# Mutating a minibinder against an AlpA-family transcriptional regulator from Corynebacterium

The binder covered a largely hydrophobic surface, formed by the target's N-terminal strand and a later strand and turn, with charged residues at its margins. All structures and binding effects here were model predictions, so experiments might show something different.

Target sequence: MDPIIIDKDTGEELWTSQQCAAYCNLSPTAWSNYKTAHRIPSPVGVILGRTALWRPADIRRWNKTRIDGAPIIRRRRQRSKYNGT

Starting binder, 94 residues: MKIRIRRKKDGLEIEFEDIPGDDGKYLNIIVRMSKKEAEKNREIIEIAMEIVSRIEKYSEKELEEIAAEIIAKIFGMEDFDFDFLKKLVKEKNN

Predicted complex (target, then binder):
């Protein structure tokens, strides 16, 4: 990615909302829907009340779970956290 | 808060030290970009360099607002206010 944000204290890259959506291959609308549904990871911080930032590791884990742990329709076994959904 | 600009062989870095977060903690970040991306952002970088060269003229609150606008511009956020930055720089030059 270019430009990028680096956490100076950890050396870890941090992602904006747009960068998270791009990694997940989600449109801005789809990302916003997940955010509104409280289904995305918590940001690690919000710069100056305006710019939320996420750890890439949290987003990668969430996205993998999103793809592998799809709703009951795609998985008809006992992988759901909520029984039968 | 401190703002520093470092030219690198492969691009440019803008360092922000002690940015206030919403959790009562400070963030220390580096915005890194390639030469190509730096050229794309030349105007905001030139303004940032001018601000940094006279950083003592800015209050802590002004530096926070400046940092927010620089980051918003570089990352293409809709709420960016470039005219605010230009006006502020002009006021500090008087």
């Amino acid at each position: 990615m270019d430009p990028i944000i680096i956490d100076k204290d950890t050396g870890e890259e941090l992602w904006t909302s747009q960068q998270c959506a791009a990694y997940c291959n989600l449109s801005p609308t789809a990302w916003s829907n997940y955010k509104t549904a409280h289904r995305i990871p918590s940001p690690v911080g919000v710069i100056l009340g305006r710019t939320a930032l996420w750890r890439p590791a949290d987003i990668r884990r969430w996205n993998k779970t999103r793809i592998d742990g799809a709703p009951i329709i795609r998985r008809r076994r006992q992988r759901s956290k909520y029984n039968g959904t | 808060m401190k703002i520093r600009i470092r030219r690198k062989k492969d691009g440019l870095e803008i360092e922000f030290e002690d940015i206030p977060g919403d959790d009562g903690k400070y963030l220390n970040i580096i915005v890194r970009m390639s030469k190509k991306e730096a050229e794309k952002n030349r105007e905001i970088i030139e303004i940032a360099m001018e601000i940094v060269s006279r950083i003592e003229k800015y209050s802590e609150k002004e530096l926070e607002e400046i940092a927010a606008e620089i980051i918003a511009k570089i990352f293409g956020m809709e709420d960016f206010d470039f005219d605010f930055l230009k006006k502020l720089v002009k006021e500090k030059n008087n």

Each candidate was made from the baseline, the best design so far, and compared with it. Mutations were always in the binder, and target residues are marked as such.

## Glycine 21 to aspartate

Computed binding went up with aspartate 21, and this candidate became the baseline. On the second strand, Gly21 had grazed target Val46, whereas aspartate also brushed Val44 and Gly45. Neighboring Asp22 gained hydrogen bonds to the backbone of target Leu48 and Gly49, so the benefit may have been indirect.

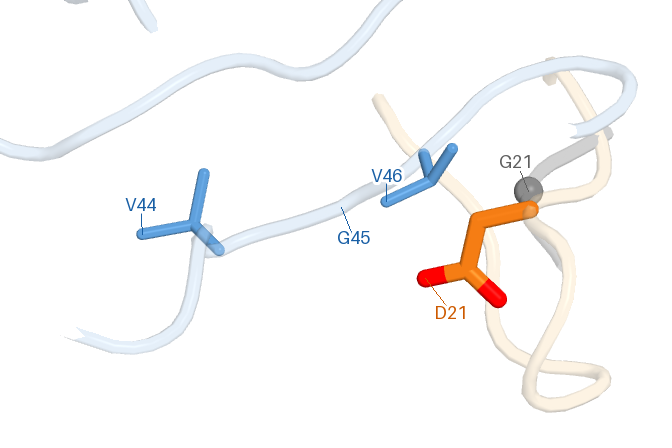
Glycine 21 (old side chain, gray) to aspartate (new, orange), beside target Val44, Gly45 and Val46 (blue). Here and below, any dashes link polar atoms that lie close in one sampled model; the text follows the consensus of the predictions, so the two can differ.

## Leucine 12 to valine

Valine 12 was predicted to be harmless, and the baseline stood. Neither side chain at this second-strand position made lasting contact with the target.

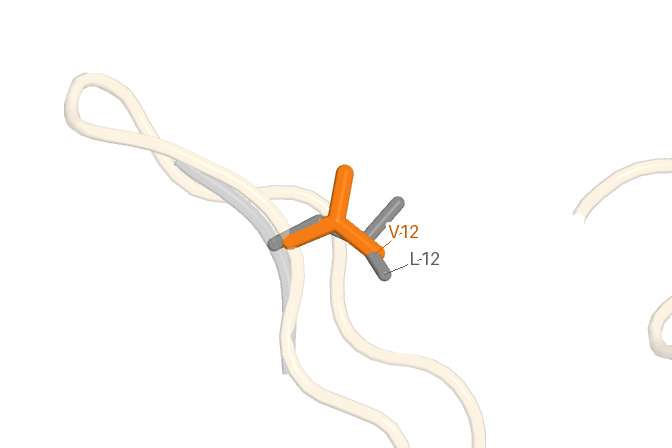
Leucine 12 to valine, with no target residue close enough to draw.

## Isoleucine 71 to glutamine

Predicted affinity held steady with glutamine 71, which was not kept. Both residues on the second helix only skimmed target Ile47 and Thr51, perhaps explaining why a polar group was tolerated.

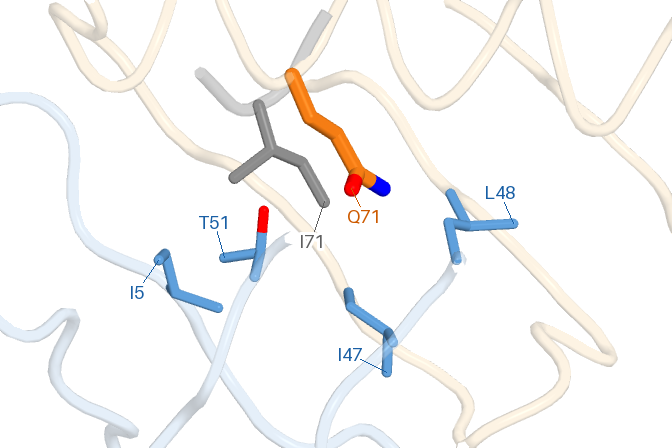
Isoleucine 71 to glutamine, near target Ile5, Ile47, Leu48 and Thr51.

## Glutamate 15 to tyrosine, isoleucine 19 to phenylalanine, aspartate 22 to asparagine

This candidate was a poorer predicted binder and was dropped. Positions 19 and 22 kept their contacts, but uncharged Tyr15 lost the second strand's salt bridge to target Lys8. Binder Asn28 also lost its hydrogen bond to target Asp9. Weaker polar pairing was a plausible cause, though no mutation was isolated here.

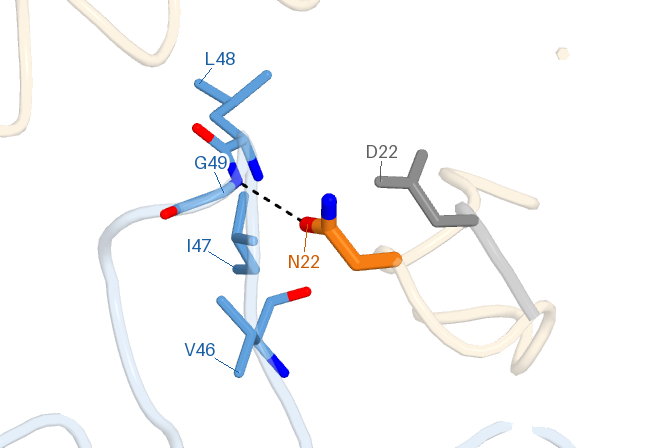
Aspartate 22 to asparagine near target Val46 through Gly49, with the old binder superimposed on the new pose.

## Isoleucine 29 to glutamine, arginine 32 to tryptophan, glycine 76 to threonine

Computed binding went down sharply, and the trio was rejected. On the third strand, Gln29 placed a polar amide against hydrophobic target Ile5, while Trp32 kept its backbone bond to target Ile4 but lost contact with Ile6. Either could have been costly. Loop position 76 still only grazed target Gln18.

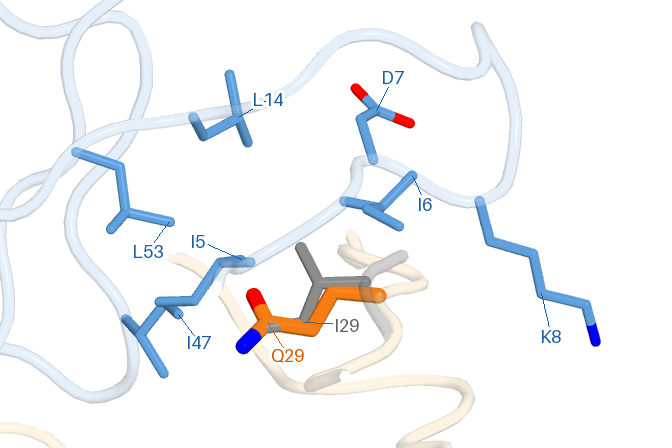
Isoleucine 29 to glutamine, near target Ile5, Ile6, Ile47 and Leu53.

## Aspartate 21 to glycine, methionine 49 to arginine, phenylalanine 82 to glutamate

Together these left predicted affinity about level, so the baseline remained. Gly21 gave up light contact with target Val44 and Gly45, while positions 49 (first helix) and 82 (loop) stayed off the interface. The contacts did not explain why undoing the earlier mutation cost nothing evident.

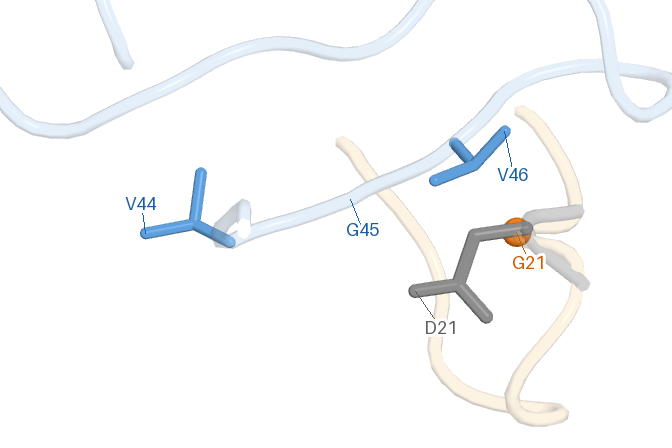
Aspartate 21 to glycine, beside target Val44, Gly45 and Val46.

## Isoleucine 30 to valine

Valine 30 was expected to bind about as well and was not adopted. Like isoleucine, this branched third-strand residue lay against target Lys8 and bonded to the backbone of target Ile6, so the extra carbon appeared dispensable.

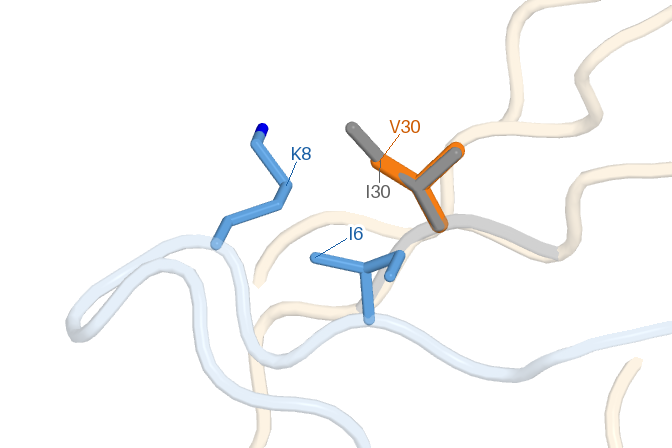
Isoleucine 30 to valine, beside target Ile6 and Lys8.

## Glutamate 37 to isoleucine

Computed binding hardly moved with isoleucine 37, leaving the baseline in place. This first-helix residue still met target Asp2 and Pro3, now without a negative charge beside Asp2. Relieving that repulsion was apparently insufficient.

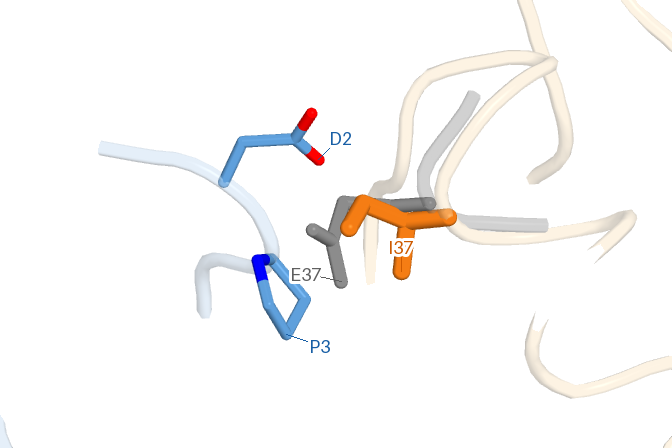
Glutamate 37 to isoleucine, beside target Asp2 and Pro3.

## Arginine 32 to glutamate

The charge reversal was predicted to be harmless but was not retained. Glu32 preserved the backbone bond to target Ile4 and side-chain contact with Ile4 and Ile6, suggesting that strand pairing and packing mattered more than charge.

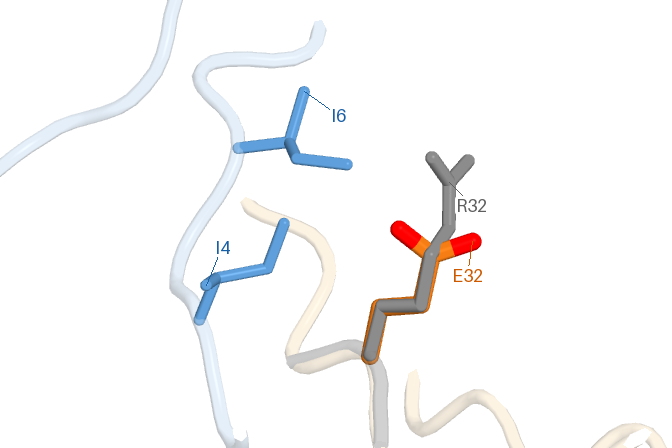
Arginine 32 to glutamate, beside target Ile4 and Ile6.

## Aspartate 22 to proline, leucine 27 to isoleucine, glutamate 37 to isoleucine

Predicted affinity decreased, and the candidate was discarded. Proline, which has no backbone NH and no polar side chain, lost the loop's hydrogen bonds to target Val46, Leu48 and Gly49. Third-strand Ile27 lost contact with target Ile47. Since Ile37 had been neutral alone, these losses were the likelier causes.

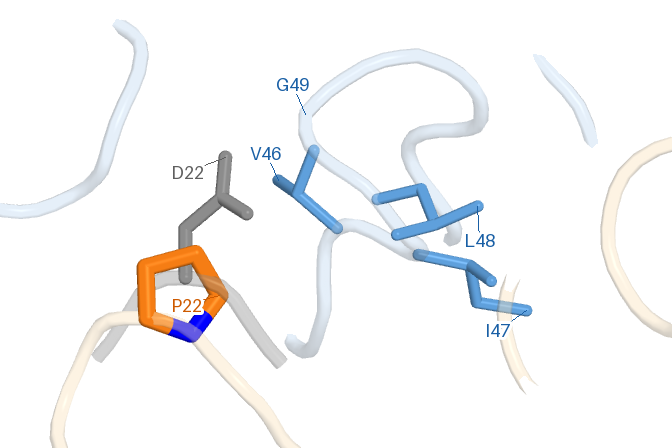
Aspartate 22 to proline, near target Val46 through Gly49.

## Phenylalanine 16 to glutamate

With glutamate 16, the design was expected to be a much weaker binder and was rejected. Second-strand Phe16 had scarcely reached target Lys8, yet replacing it separated binder Ile19 from target Ile47 and binder Asp22 from target Val46. The aromatic ring probably supported the binder's own fold, positioning those residues.

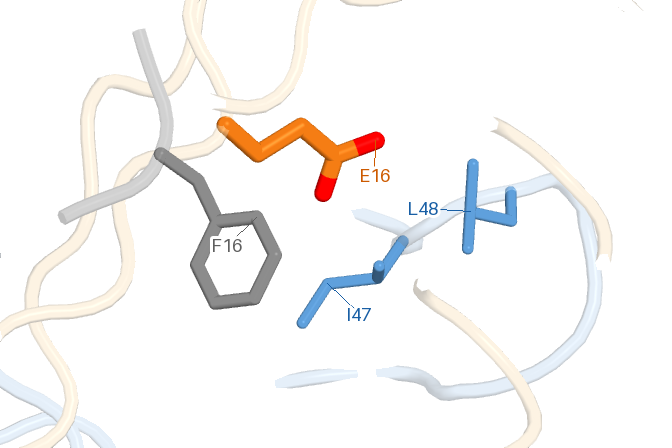
Phenylalanine 16 to glutamate, with target Ile47 and Leu48.

## Aspartate 22 to asparagine

Alone, asparagine 22 made no appreciable difference to computed binding and was not kept. It retained hydrogen bonds to target Val46 and Gly49, though not Leu48. Charge therefore seemed unnecessary here, pointing to Tyr15 or Phe19 in the earlier combination's decline.

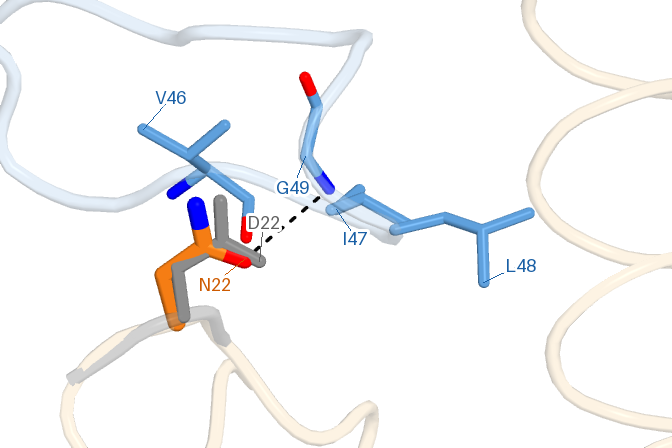
Aspartate 22 to asparagine, near target Val46 through Gly49.

## Alanine 68 to serine

Serine 68 was a comparable predicted binder, and the baseline stayed. Both small residues on the second helix made only glancing contact with target Ile47, Leu48, Arg50 and Thr51.

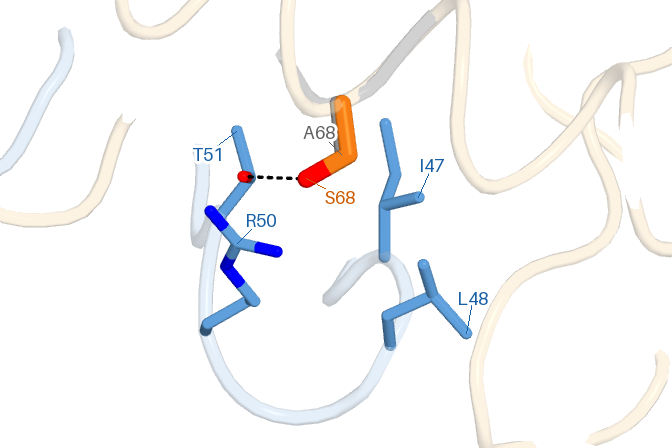
Alanine 68 to serine, near target Ile47, Leu48, Arg50 and Thr51.

## Glutamate 37 to alanine, methionine 77 to glutamate, phenylalanine 80 to tyrosine

Predicted affinity increased, and all three mutations entered the baseline. Ala37 touched target Asp2 without charge repulsion. In the loop after the second helix, Glu77 gave up methionine's contacts with target Thr16 and Thr51, while Tyr80 brushed target Arg50. Binder Glu65 gained a salt bridge to that arginine, and binder Asp22 and Ala68 settled against target Leu48. Better charge matching may have helped, but no single mutation could be credited.

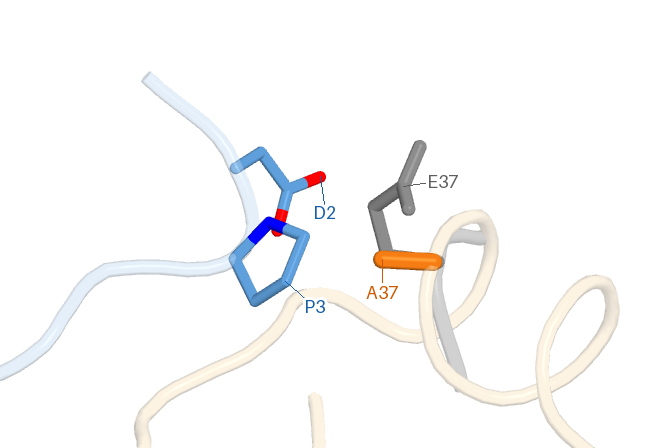
Glutamate 37 to alanine, beside target Asp2 and Pro3.

## Arginine 7 to glutamate, aspartate 21 to glycine, alanine 37 to glutamate

This combination was predicted to be harmful and was set aside. First-strand position 7 stayed clear of the target, Gly21 lost contact with target Gly45, and Glu37 again put like charge beside target Asp2. Binder Glu65 also lost its bridge to target Arg50. The individual contributions remained unresolved.

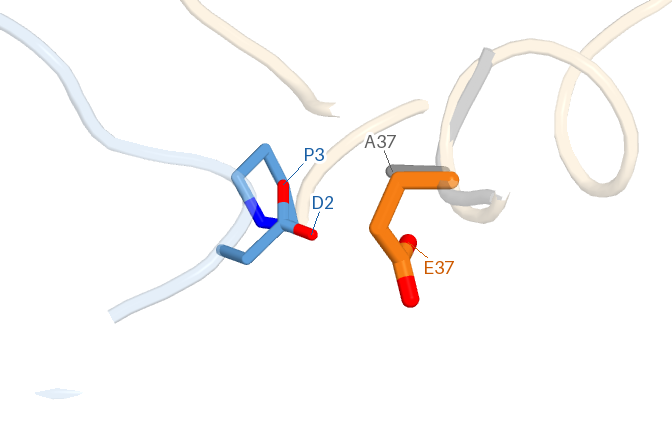
Alanine 37 to glutamate, beside target Asp2 and Pro3.

## Valine 31 to isoleucine

Computed binding was essentially unchanged with isoleucine 31, so valine stayed. The larger third-strand side chain still only skirted target Pro3, Ile4 and Ile5.

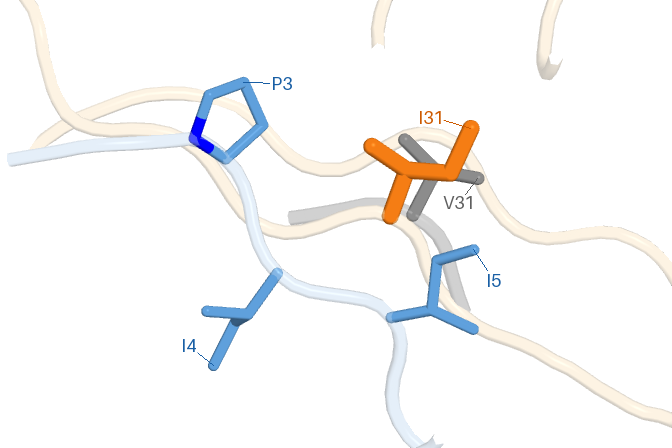
Valine 31 to isoleucine, near target Pro3, Ile4 and Ile5.

## Isoleucine 29 to leucine, glutamate 64 to threonine, glutamate 69 to aspartate

The three together gave similar predicted affinity and were not carried forward. Leu29 reached target Leu53 as well as Ile5. On the second helix, Thr64 rested against target Leu48 and Asp69 kept the salt bridge to target Arg50, but Glu65 lost its own. Gains and losses may have cancelled.

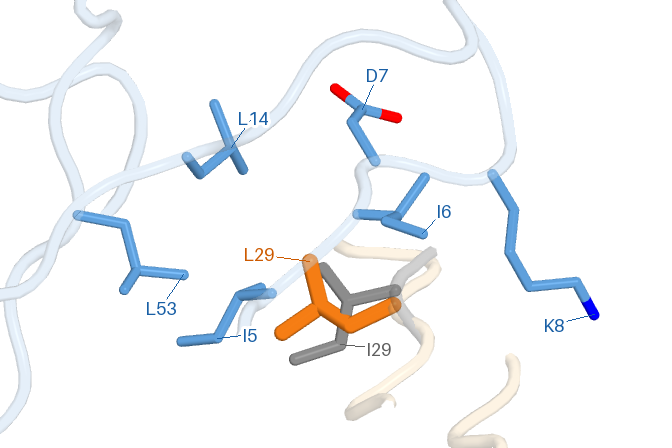
Isoleucine 29 to leucine, near target Ile5, Leu14 and Leu53.

## Isoleucine 29 to leucine

By itself, leucine 29 was predicted to be harmless, and the baseline held. It again added contact with target Leu53, but either aliphatic residue seemed adequate against target Ile5.

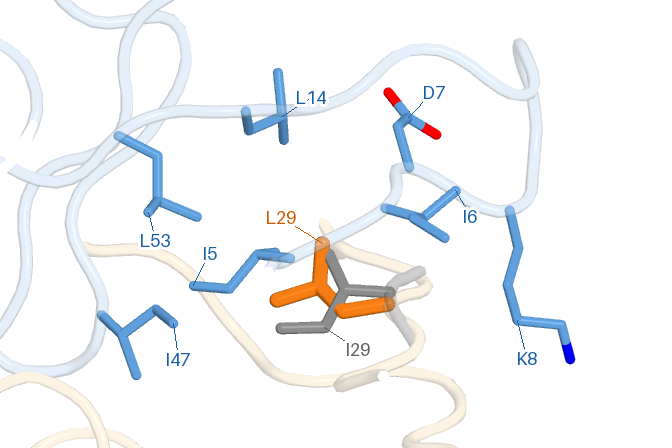
Isoleucine 29 to leucine, near target Ile5, Ile47 and Leu53.

## Arginine 4 to serine

Serine 4 left computed binding about the same and was not adopted. First-strand Arg4 had lain near like-charged target Lys8 in the starting design, but by this baseline it had no persistent target contact, and serine made none.

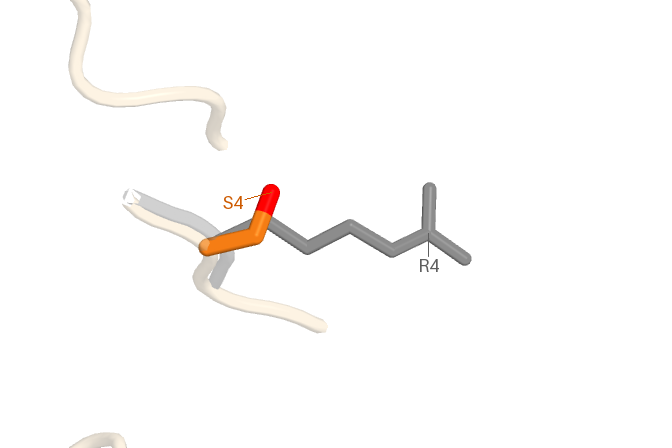
Arginine 4 to serine, with no target residue close enough to draw.

## The final design and what the predictions favored

The best design carried Asp21, Ala37, Glu77 and Tyr80. It was a better predicted binder than the start, with a confidently modelled interface.

Final binder: MKIRIRRKKDGLEIEFEDIPDDDGKYLNIIVRMSKKAAEKNREIIEIAMEIVSRIEKYSEKELEEIAAEIIAKIFGEEDYDFDFLKKLVKEKNN

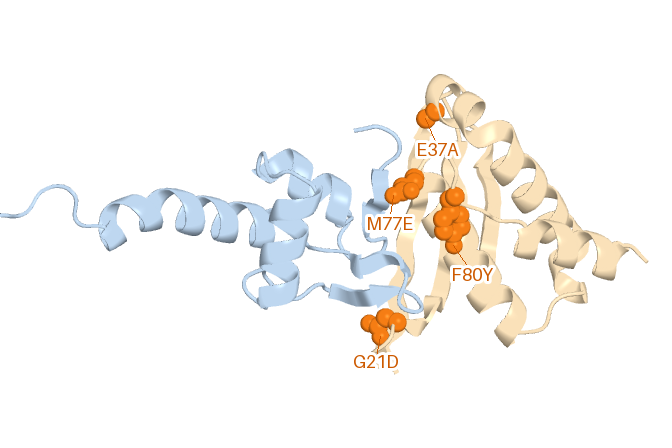
The final complex, with the target pale blue, the binder pale orange and side chains differing from the start as orange spheres.

The predictions favored a binder strand pairing with the backbone of target Ile4, Ile6 and Lys8 through positions 32, 30 and 28. Hydrophobic side chains covered the nonpolar surface: isoleucine or leucine 29 on target Ile5, Ile19 and Leu27 on target Ile47, and Met33, Ile74 and Phe75 around target Pro3. Position 22 suited aspartate or asparagine, able to hydrogen-bond along target Val46 to Gly49, with Phe16 apparently supporting that region.

At the margins, the favored design set Glu15 and Glu17 against target Lys8, Glu65 and Glu69 against target Arg50, and small, neutral Ala37 beside target Asp2. Asp21 helped computed binding, though its removal was not always costly.

The clearest mutation to avoid was glutamate at 16. Proline at 22, glutamine at 29, tryptophan at 32 and loss of the acid at 15 were also suspect, although each was tested only in combination.